# Designing a minibinder for a YqgF/RNase H-like protein

The target is a YqgF/RNase H-like domain-containing protein from Actinomycetota, and the sequence used may be just one domain of it. The site comprises strands, a loop and nearby helices.

Target sequence: MNILSIDYGERYLGLAVYVTKSNTKFALKIVDTKKSDLIEVLKNVVSEYSISKVAIGYPIGLNNNPTRMSGLTDEFIKNILLNKLDIDVIKVDERMTSSVVTKSNKERIDDISALEILETYLSNV

Starting binder, 65 residues: NPADLPQRFPIIIGGKRVTLKVAANSSDAEVERRLERIRRAAEKEGVDADEAVEVGRRLVRRLRQ

Computed backbone of the complex, before any changes:
């Protein structure tokens, strides 16, 4: 019963994994959609780690108002996760995560952000 | 040189945070020392140590490509 956590972005996605058997959570990788086929990468991760559920970060604005990224995330859930991967999806409210994600010009931390999303999900189950 | 820069992979084993710090050009001996830290943490936490070490080994393989 392993879980894939996703920090979704238009170009870069952060991936983290929970392996139930070893009770191990880890930042897996960052996917650059200009360099890799996202659907193929996700299918390979799901197969390699026997993923049964996706926890995806969901960016909600003030007063629970959707943002542009909320809409893009919903499209990604519908068209890719549900349609192409046929996998259970849980939205994780990004306002509930415990860390501030800071990106530098030299270092992306999207996979670390995905790990924080995963920890948030696991804390609330 | 990017190959000389260590990469840090946070891993949470049970309730313990372990950072796997390796560079693409790290020697096999250095990698095994770092993986041994993961094994000891998993043993202390009472979780499957072989599976936890395999997580670390997969991360190193991806870094080295």
């Amino acid at each position: 019963m392993n879980i894939l956590s996703i920090d979704y972005g238009e170009r870069y996605l952060g991936l983290a994994v929970y392996v139930t058997k070893s009770n191990t959570k880890f930042a897996l990788k960052i996917v650059d959609t200009k360099k890799s086929d996202l659907i193929e990468v996700l299918k390979n991760v799901v197969s390699e780690y026997s993923i049964s559920k996706v926890a995806i970060g969901y960016p909600i604005g003030l007063n629970n108002n959707p943002t542009r990224m909320s809409g893009l995330t919903d499209e990604f859930i519908k068209n890719i996760l549900l349609n192409k991967l046929d996998i259970d999806v849980i939205k994780v409210d990004e306002r509930m995560t415990s860390s501030v994600v800071t990106k530098s010009n030299k270092e992306r931390i999207d996979d670390i952000s995905a790990l924080e999303i995963l920890e948030t999900y696991l804390s609330n189950v | 040189n990017p190959a000389d820069l260590p990469q840090r992979f946070p891993i949470i084993i049970g309730g313990k945070r372990v950072t796997l710090k390796v560079a693409a050009n790290s020697s096999d001996a250095e990698v095994e020392r770092r993986l041994e830290r993961i094994r000891r943490a998993a043993e202390k936490e009472g979780v499957d140590a072989d599976e936890a070490v395999e997580v670390g080994r997969r991360l190193v393989r991806r870094l080295r490509q």

All structures and binding changes here come from computation, and none is confirmed by measurement.

At the start, the binder's I12 and G14 form backbone hydrogen bonds with the target's K25 and N23, while its second helix lies across the target's V19, S22, T24, F26, L28 and Y49. Every mutation is in the binder, and each design is built on and compared with the best design so far.

## The binder's second helix and strand

Binder R58 rests on target Y49, while binder D48 and A52 only graze the region of target S22. Assume D48K/A52G/R58H is introduced. Is binding predicted to drop?

Prediction: Yes, and the model finds no reliable binding position. Histidine lacks arginine's reach and glycine can destabilize a helix, but the effects cannot be separated.

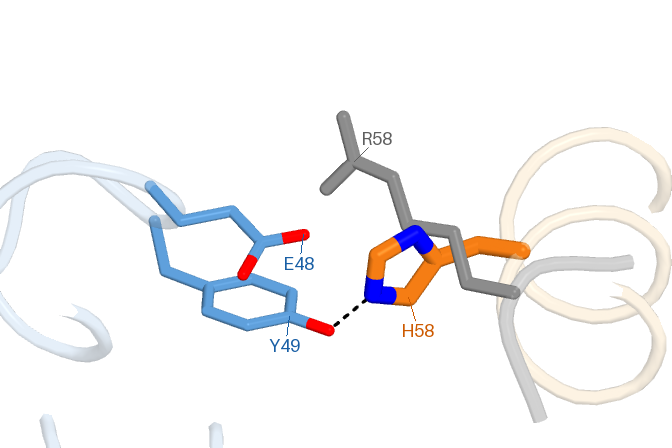
R58H near target E48 and Y49, with the old side chain gray, the new one orange and target residues blue. Throughout, dashed lines are the polar contacts of just the one model drawn; the text counts only contacts that most of the models share.

Binder I12 pairs with target K25 and touches L115, binder I38 has no steady contact, and R58 meets target Y49. What does I12L/I38L/R58H do to binding?

Prediction: It weakens binding, leaving the placement uncertain. Leucine favors strands less than isoleucine does, though R58H could equally be responsible.

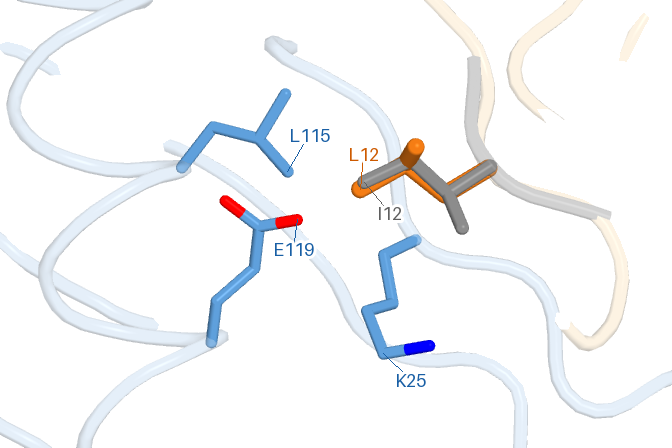
I12L with target K25, L115 and E119.

Binder P10 lies on target A27, D48 brushes target K21 and S22, and E51 touches target V19 and S22. What verdict would you give P10S/D48Y/E51R?

Prediction: Unfavorable, with no dependable complex. Removing acids and adding arginine near target K21 may cause repulsion.

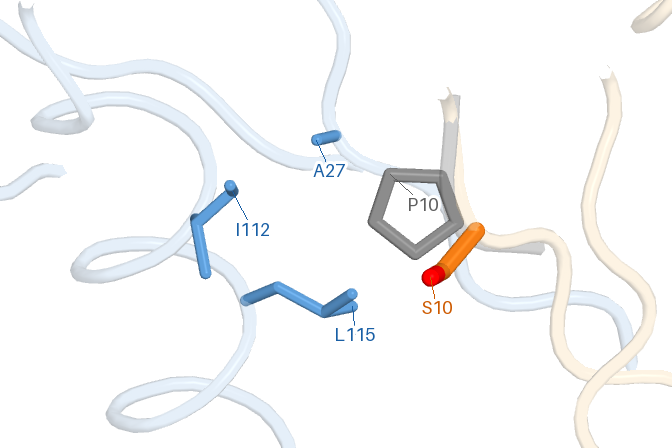
P10S overlaid on the earlier pose, with target A27, I112 and L115.

Binder V55 covers target T24 and F26, L59 also meets F26, and R58 meets target Y49. Which binds more strongly, V55G/R58Q/L59A or the best design so far?

Prediction: The best design so far. The variant has no clear docking position, perhaps because shorter side chains strip the helix of its packing surface.

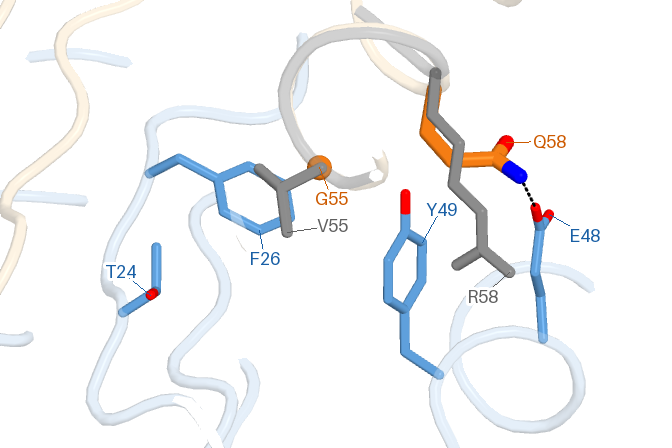
V55G and R58Q with target T24, F26, E48 and Y49.

Now take binder V55 alone, on target T24 and F26. In the model, does V55A tighten or loosen the complex?

Prediction: It loosens it, and the binder's position becomes uncertain. Alanine suits helices, so the likelier cause is lost hydrophobic bulk against F26.

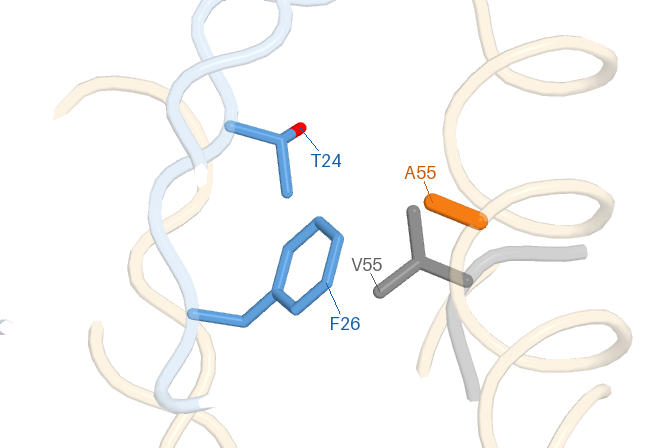
V55A with target T24 and F26.

Binder A52 skims target S22 and T24, L59 touches target F26, and R62 touches target L28. Suppose we make A52P/L59M/R62F. Should binding fall?

Prediction: Yes, and no convincing arrangement emerges. Proline can disrupt a helix, making it a suspect, though it is not tested alone.

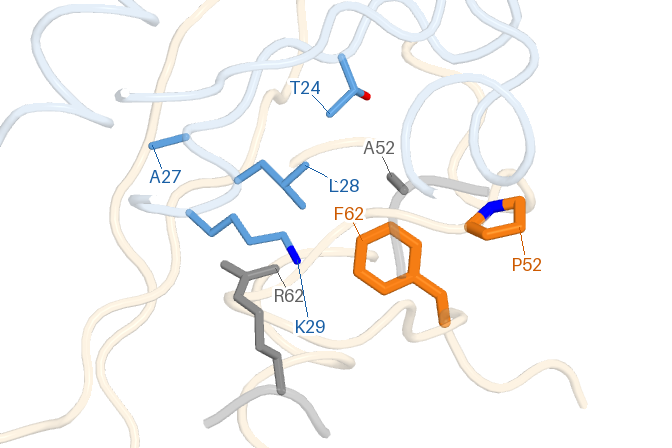
A52P and R62F overlaid on the earlier pose, with target T24, A27, L28 and K29.

Binder I11 sits against target F26, G14 hydrogen-bonds to target N23, and A52 lightly touches target S22 and T24. How does I11A/G14E/A52L affect binding?

Prediction: It weakens binding, with no settled pose. Alanine may leave F26 less covered, and the larger residues may crowd their neighbors. The starting sequence remains the best design so far.

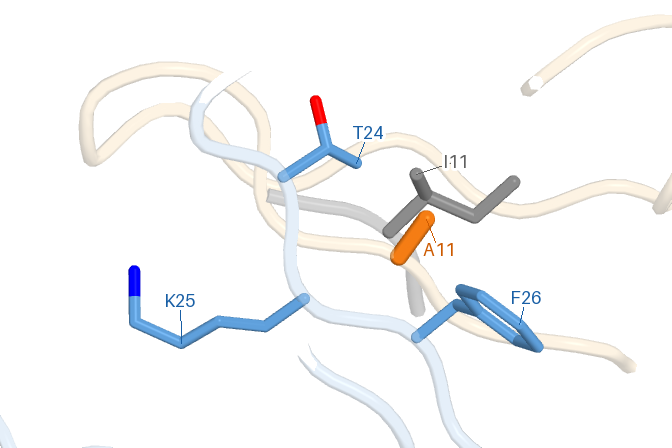
I11A with target T24, K25 and F26.

## The second helix, from target S22 to Y49

Binder E51 lies against target V19 and S22. What is your verdict on E51N?

Prediction: Favorable; binding goes up. N51 touches target K21 and S22 and hydrogen-bonds to S22, so a shorter, neutral amide seems to fit this loop better. E51N is carried forward.

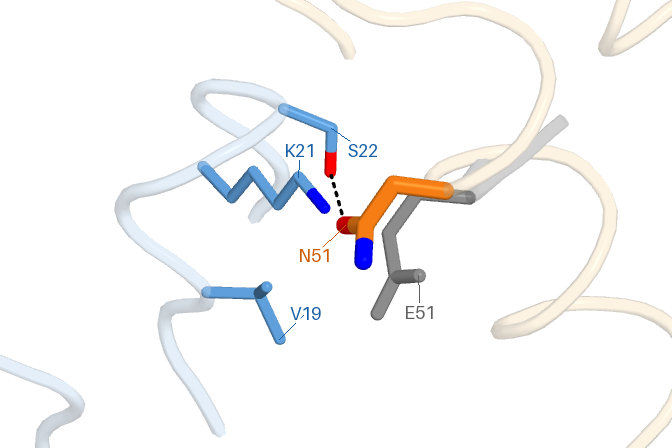
E51N with target V19, K21 and S22.

Binder R58 now packs against target E48 and Y49 and hydrogen-bonds to the backbone of E48. How does R58Y rank against the best design so far?

Prediction: The arginine version binds far more strongly, and the variant cannot be placed reliably. A rigid, neutral ring probably cannot replace a flexible, positive hydrogen-bond donor beside an acid.

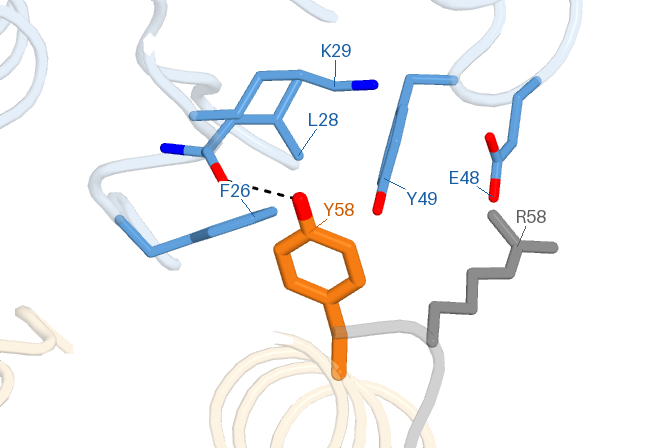
R58Y with target F26, L28, K29, E48 and Y49.

Binder F9 grazes target A27 and L28, N51 bonds to target S22, and L59 covers target F26 and L28. Does F9Y/N51K/L59S tighten or loosen the modelled complex?

Prediction: It loosens it greatly, leaving no trustworthy pose. Lysine near target K21 and a small polar serine against hydrophobic residues are both plausible causes.

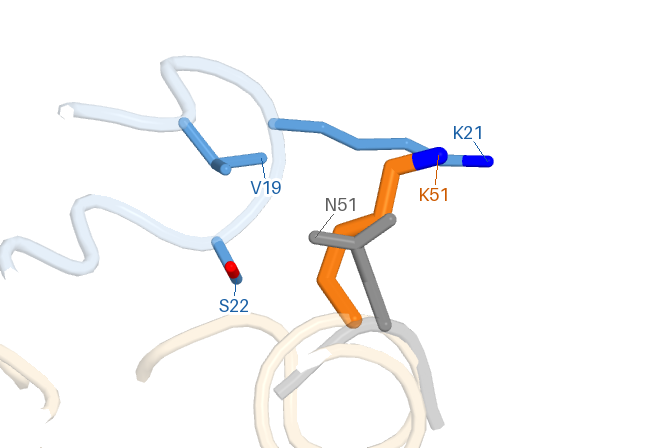
N51K overlaid on the earlier pose, with target V19, K21 and S22.

At this stage, binder V55 packs against target F26. Assume V55I is introduced. Is binding predicted to drop?

Prediction: No, it rises sharply. I55 reaches target V19, T24 and F26, and binder R58 gains a salt bridge with target E48. The extra carbon probably fills space that valine leaves open and alanine would widen. V55I is kept.

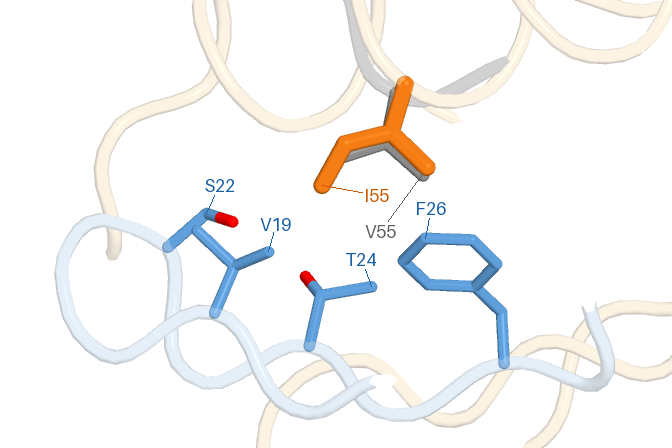
V55I with target V19, S22, T24 and F26.

## The binder's strand and the target's loop

Binder I13 only brushes target S22, N23 and T24. What does I13L do to binding?

Prediction: It weakens binding greatly. L13 packs on T24, but binder V47 loses target S22, and binder D48 and N51 stop packing on target K21. Moving the side chain's branch point may push the target's loop and the binder apart.

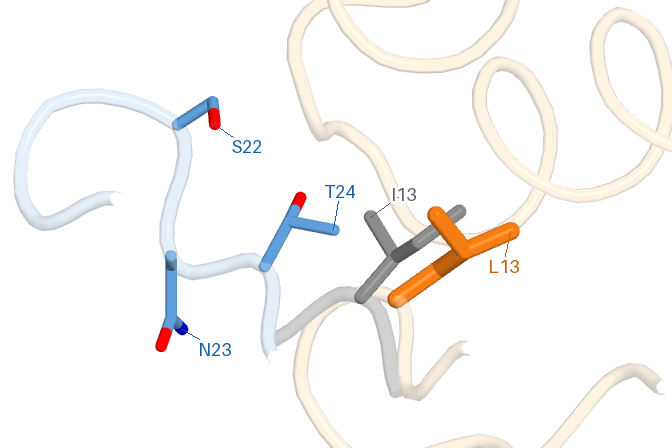
I13L with target S22, N23 and T24.

Binder I11 leans on target F26. How would you judge I11T?

Prediction: Neutral; binding is about flat. T11 still meets F26, perhaps because threonine is branched like isoleucine, although binder R58 loses its salt bridge with target E48. I11 stays.

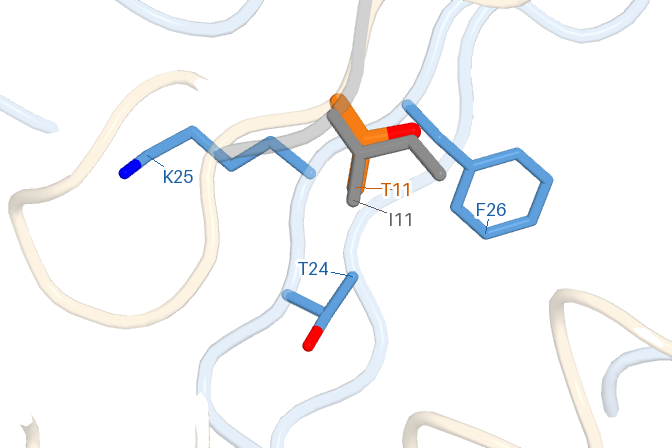
I11T with target T24, K25 and F26.

Binder I13 skims target S22 through T24, D48 forms a salt bridge with target K21, and L59 touches target F26. Which binds more strongly, I13T/D48Q/L59N or the best design so far?

Prediction: The best design so far, by a wide margin; the variant finds no definite position. Removing a charge pair and making hydrophobic positions polar could each contribute.

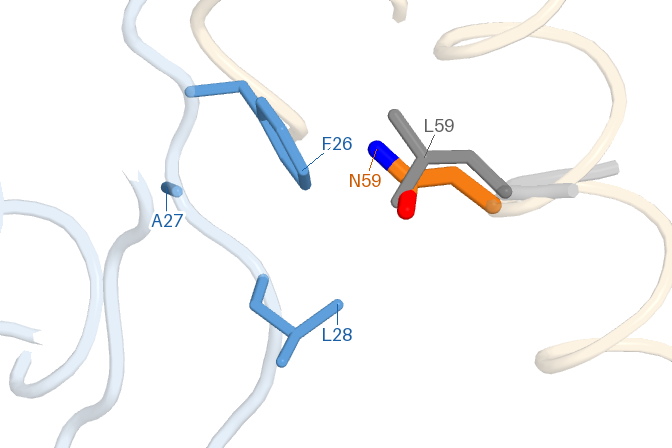
L59N with target F26, A27 and L28.

Binder N51 touches target K21 and hydrogen-bonds to S22. In the model, does the reversion N51E tighten or loosen the complex?

Prediction: It loosens it greatly. E51 returns to target V19 and S22 without the hydrogen bond. Binder I12 also stops packing on target K25, and a new hydrogen bond from binder R62 to target Y49 does not compensate. This supports the inference that asparagine fits the loop better.

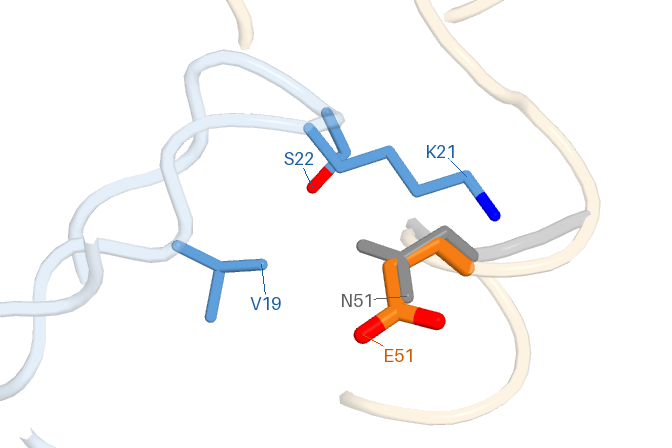
N51E with target V19, K21 and S22.

## In and around the binder's strand

Binder G15 and T19, in loops, and A29, in the first helix, have no steady target contact. Suppose we introduce G15A/T19P/A29G. Is binding expected to fall?

Prediction: No, it rises. The new residues make no steady contact either, but binder I13 now packs on target T24. Stiffer loops might position the strand better, though no mutation can be credited individually. All three are carried forward.

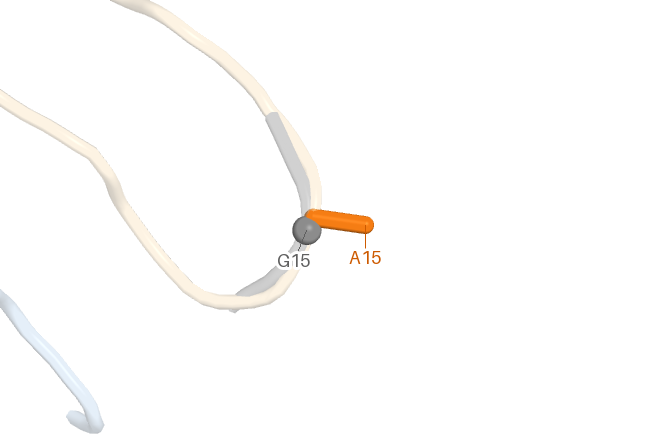
G15A, with no target residue close enough to draw.

Binder I11 still rests on target F26. What does I11T do to binding in this background?

Prediction: It weakens binding greatly. T11 still touches F26, and the contacts do not explain the difference from the earlier result. A mutation tolerated in one design may not be tolerated in another.

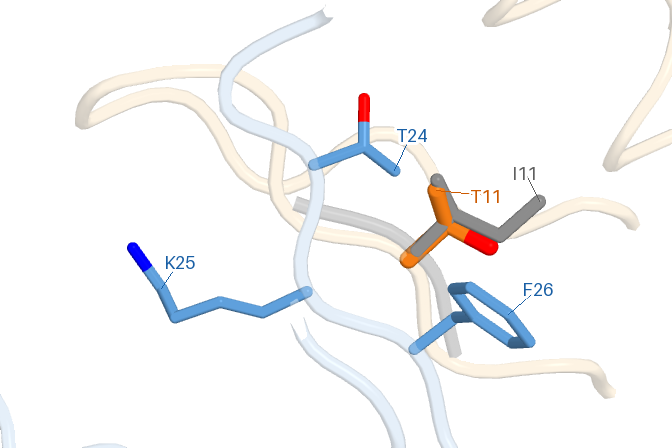
I11T with target T24, K25 and F26.

Binder K16 sits in a loop without steady target contact. What verdict would you give K16R?

Prediction: Neutral; binding barely changes. R16 likewise makes no steady contact and keeps the positive charge, which probably explains the result. K16 stays.

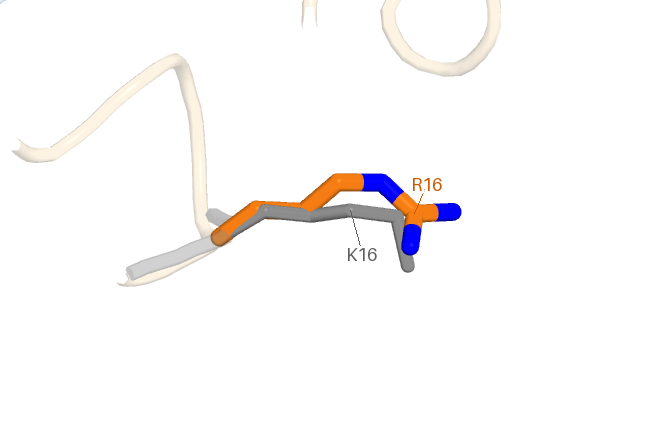
K16R, with no target residue close enough to draw.

## The whole interface

The best design overall carries G15A/T19P/A29G/E51N/V55I. It is predicted to bind far more strongly than the start, with a confidently modelled interface.

Final sequence: NPADLPQRFPIIIGAKRVPLKVAANSSDGEVERRLERIRRAAEKEGVDADNAVEIGRRLVRRLRQ

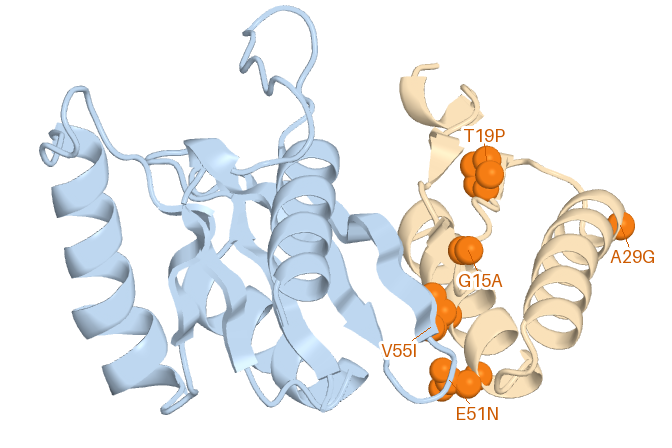
The final complex, with the target pale blue, the binder pale orange and side chains that differ from the start as orange spheres.

What does this target want? The predictions favor a binder strand paired with its own, through backbone hydrogen bonds from binder P10, I12 and G14 to target A27, K25 and N23. They favor hydrophobic cover for target F26 from binder I11, I55 and L59, with I55 also reaching target V19 and T24, and isoleucine over leucine at binder position 13.

Around that core, the model prefers a short, neutral amide at binder position 51 to bond with target S22. The modelled interface also pairs binder D48 with target K21, binder R17 with target E119, and binder R58 and R62 with target E48, although R62 lies near the like-charged target K29.

The predictions argue against shrinking binder position 55, putting glutamate at 51, replacing R58 with tyrosine or relying on threonine at 11. Small or polar residues at 59 also look unfavorable, though they are tested only alongside other mutations.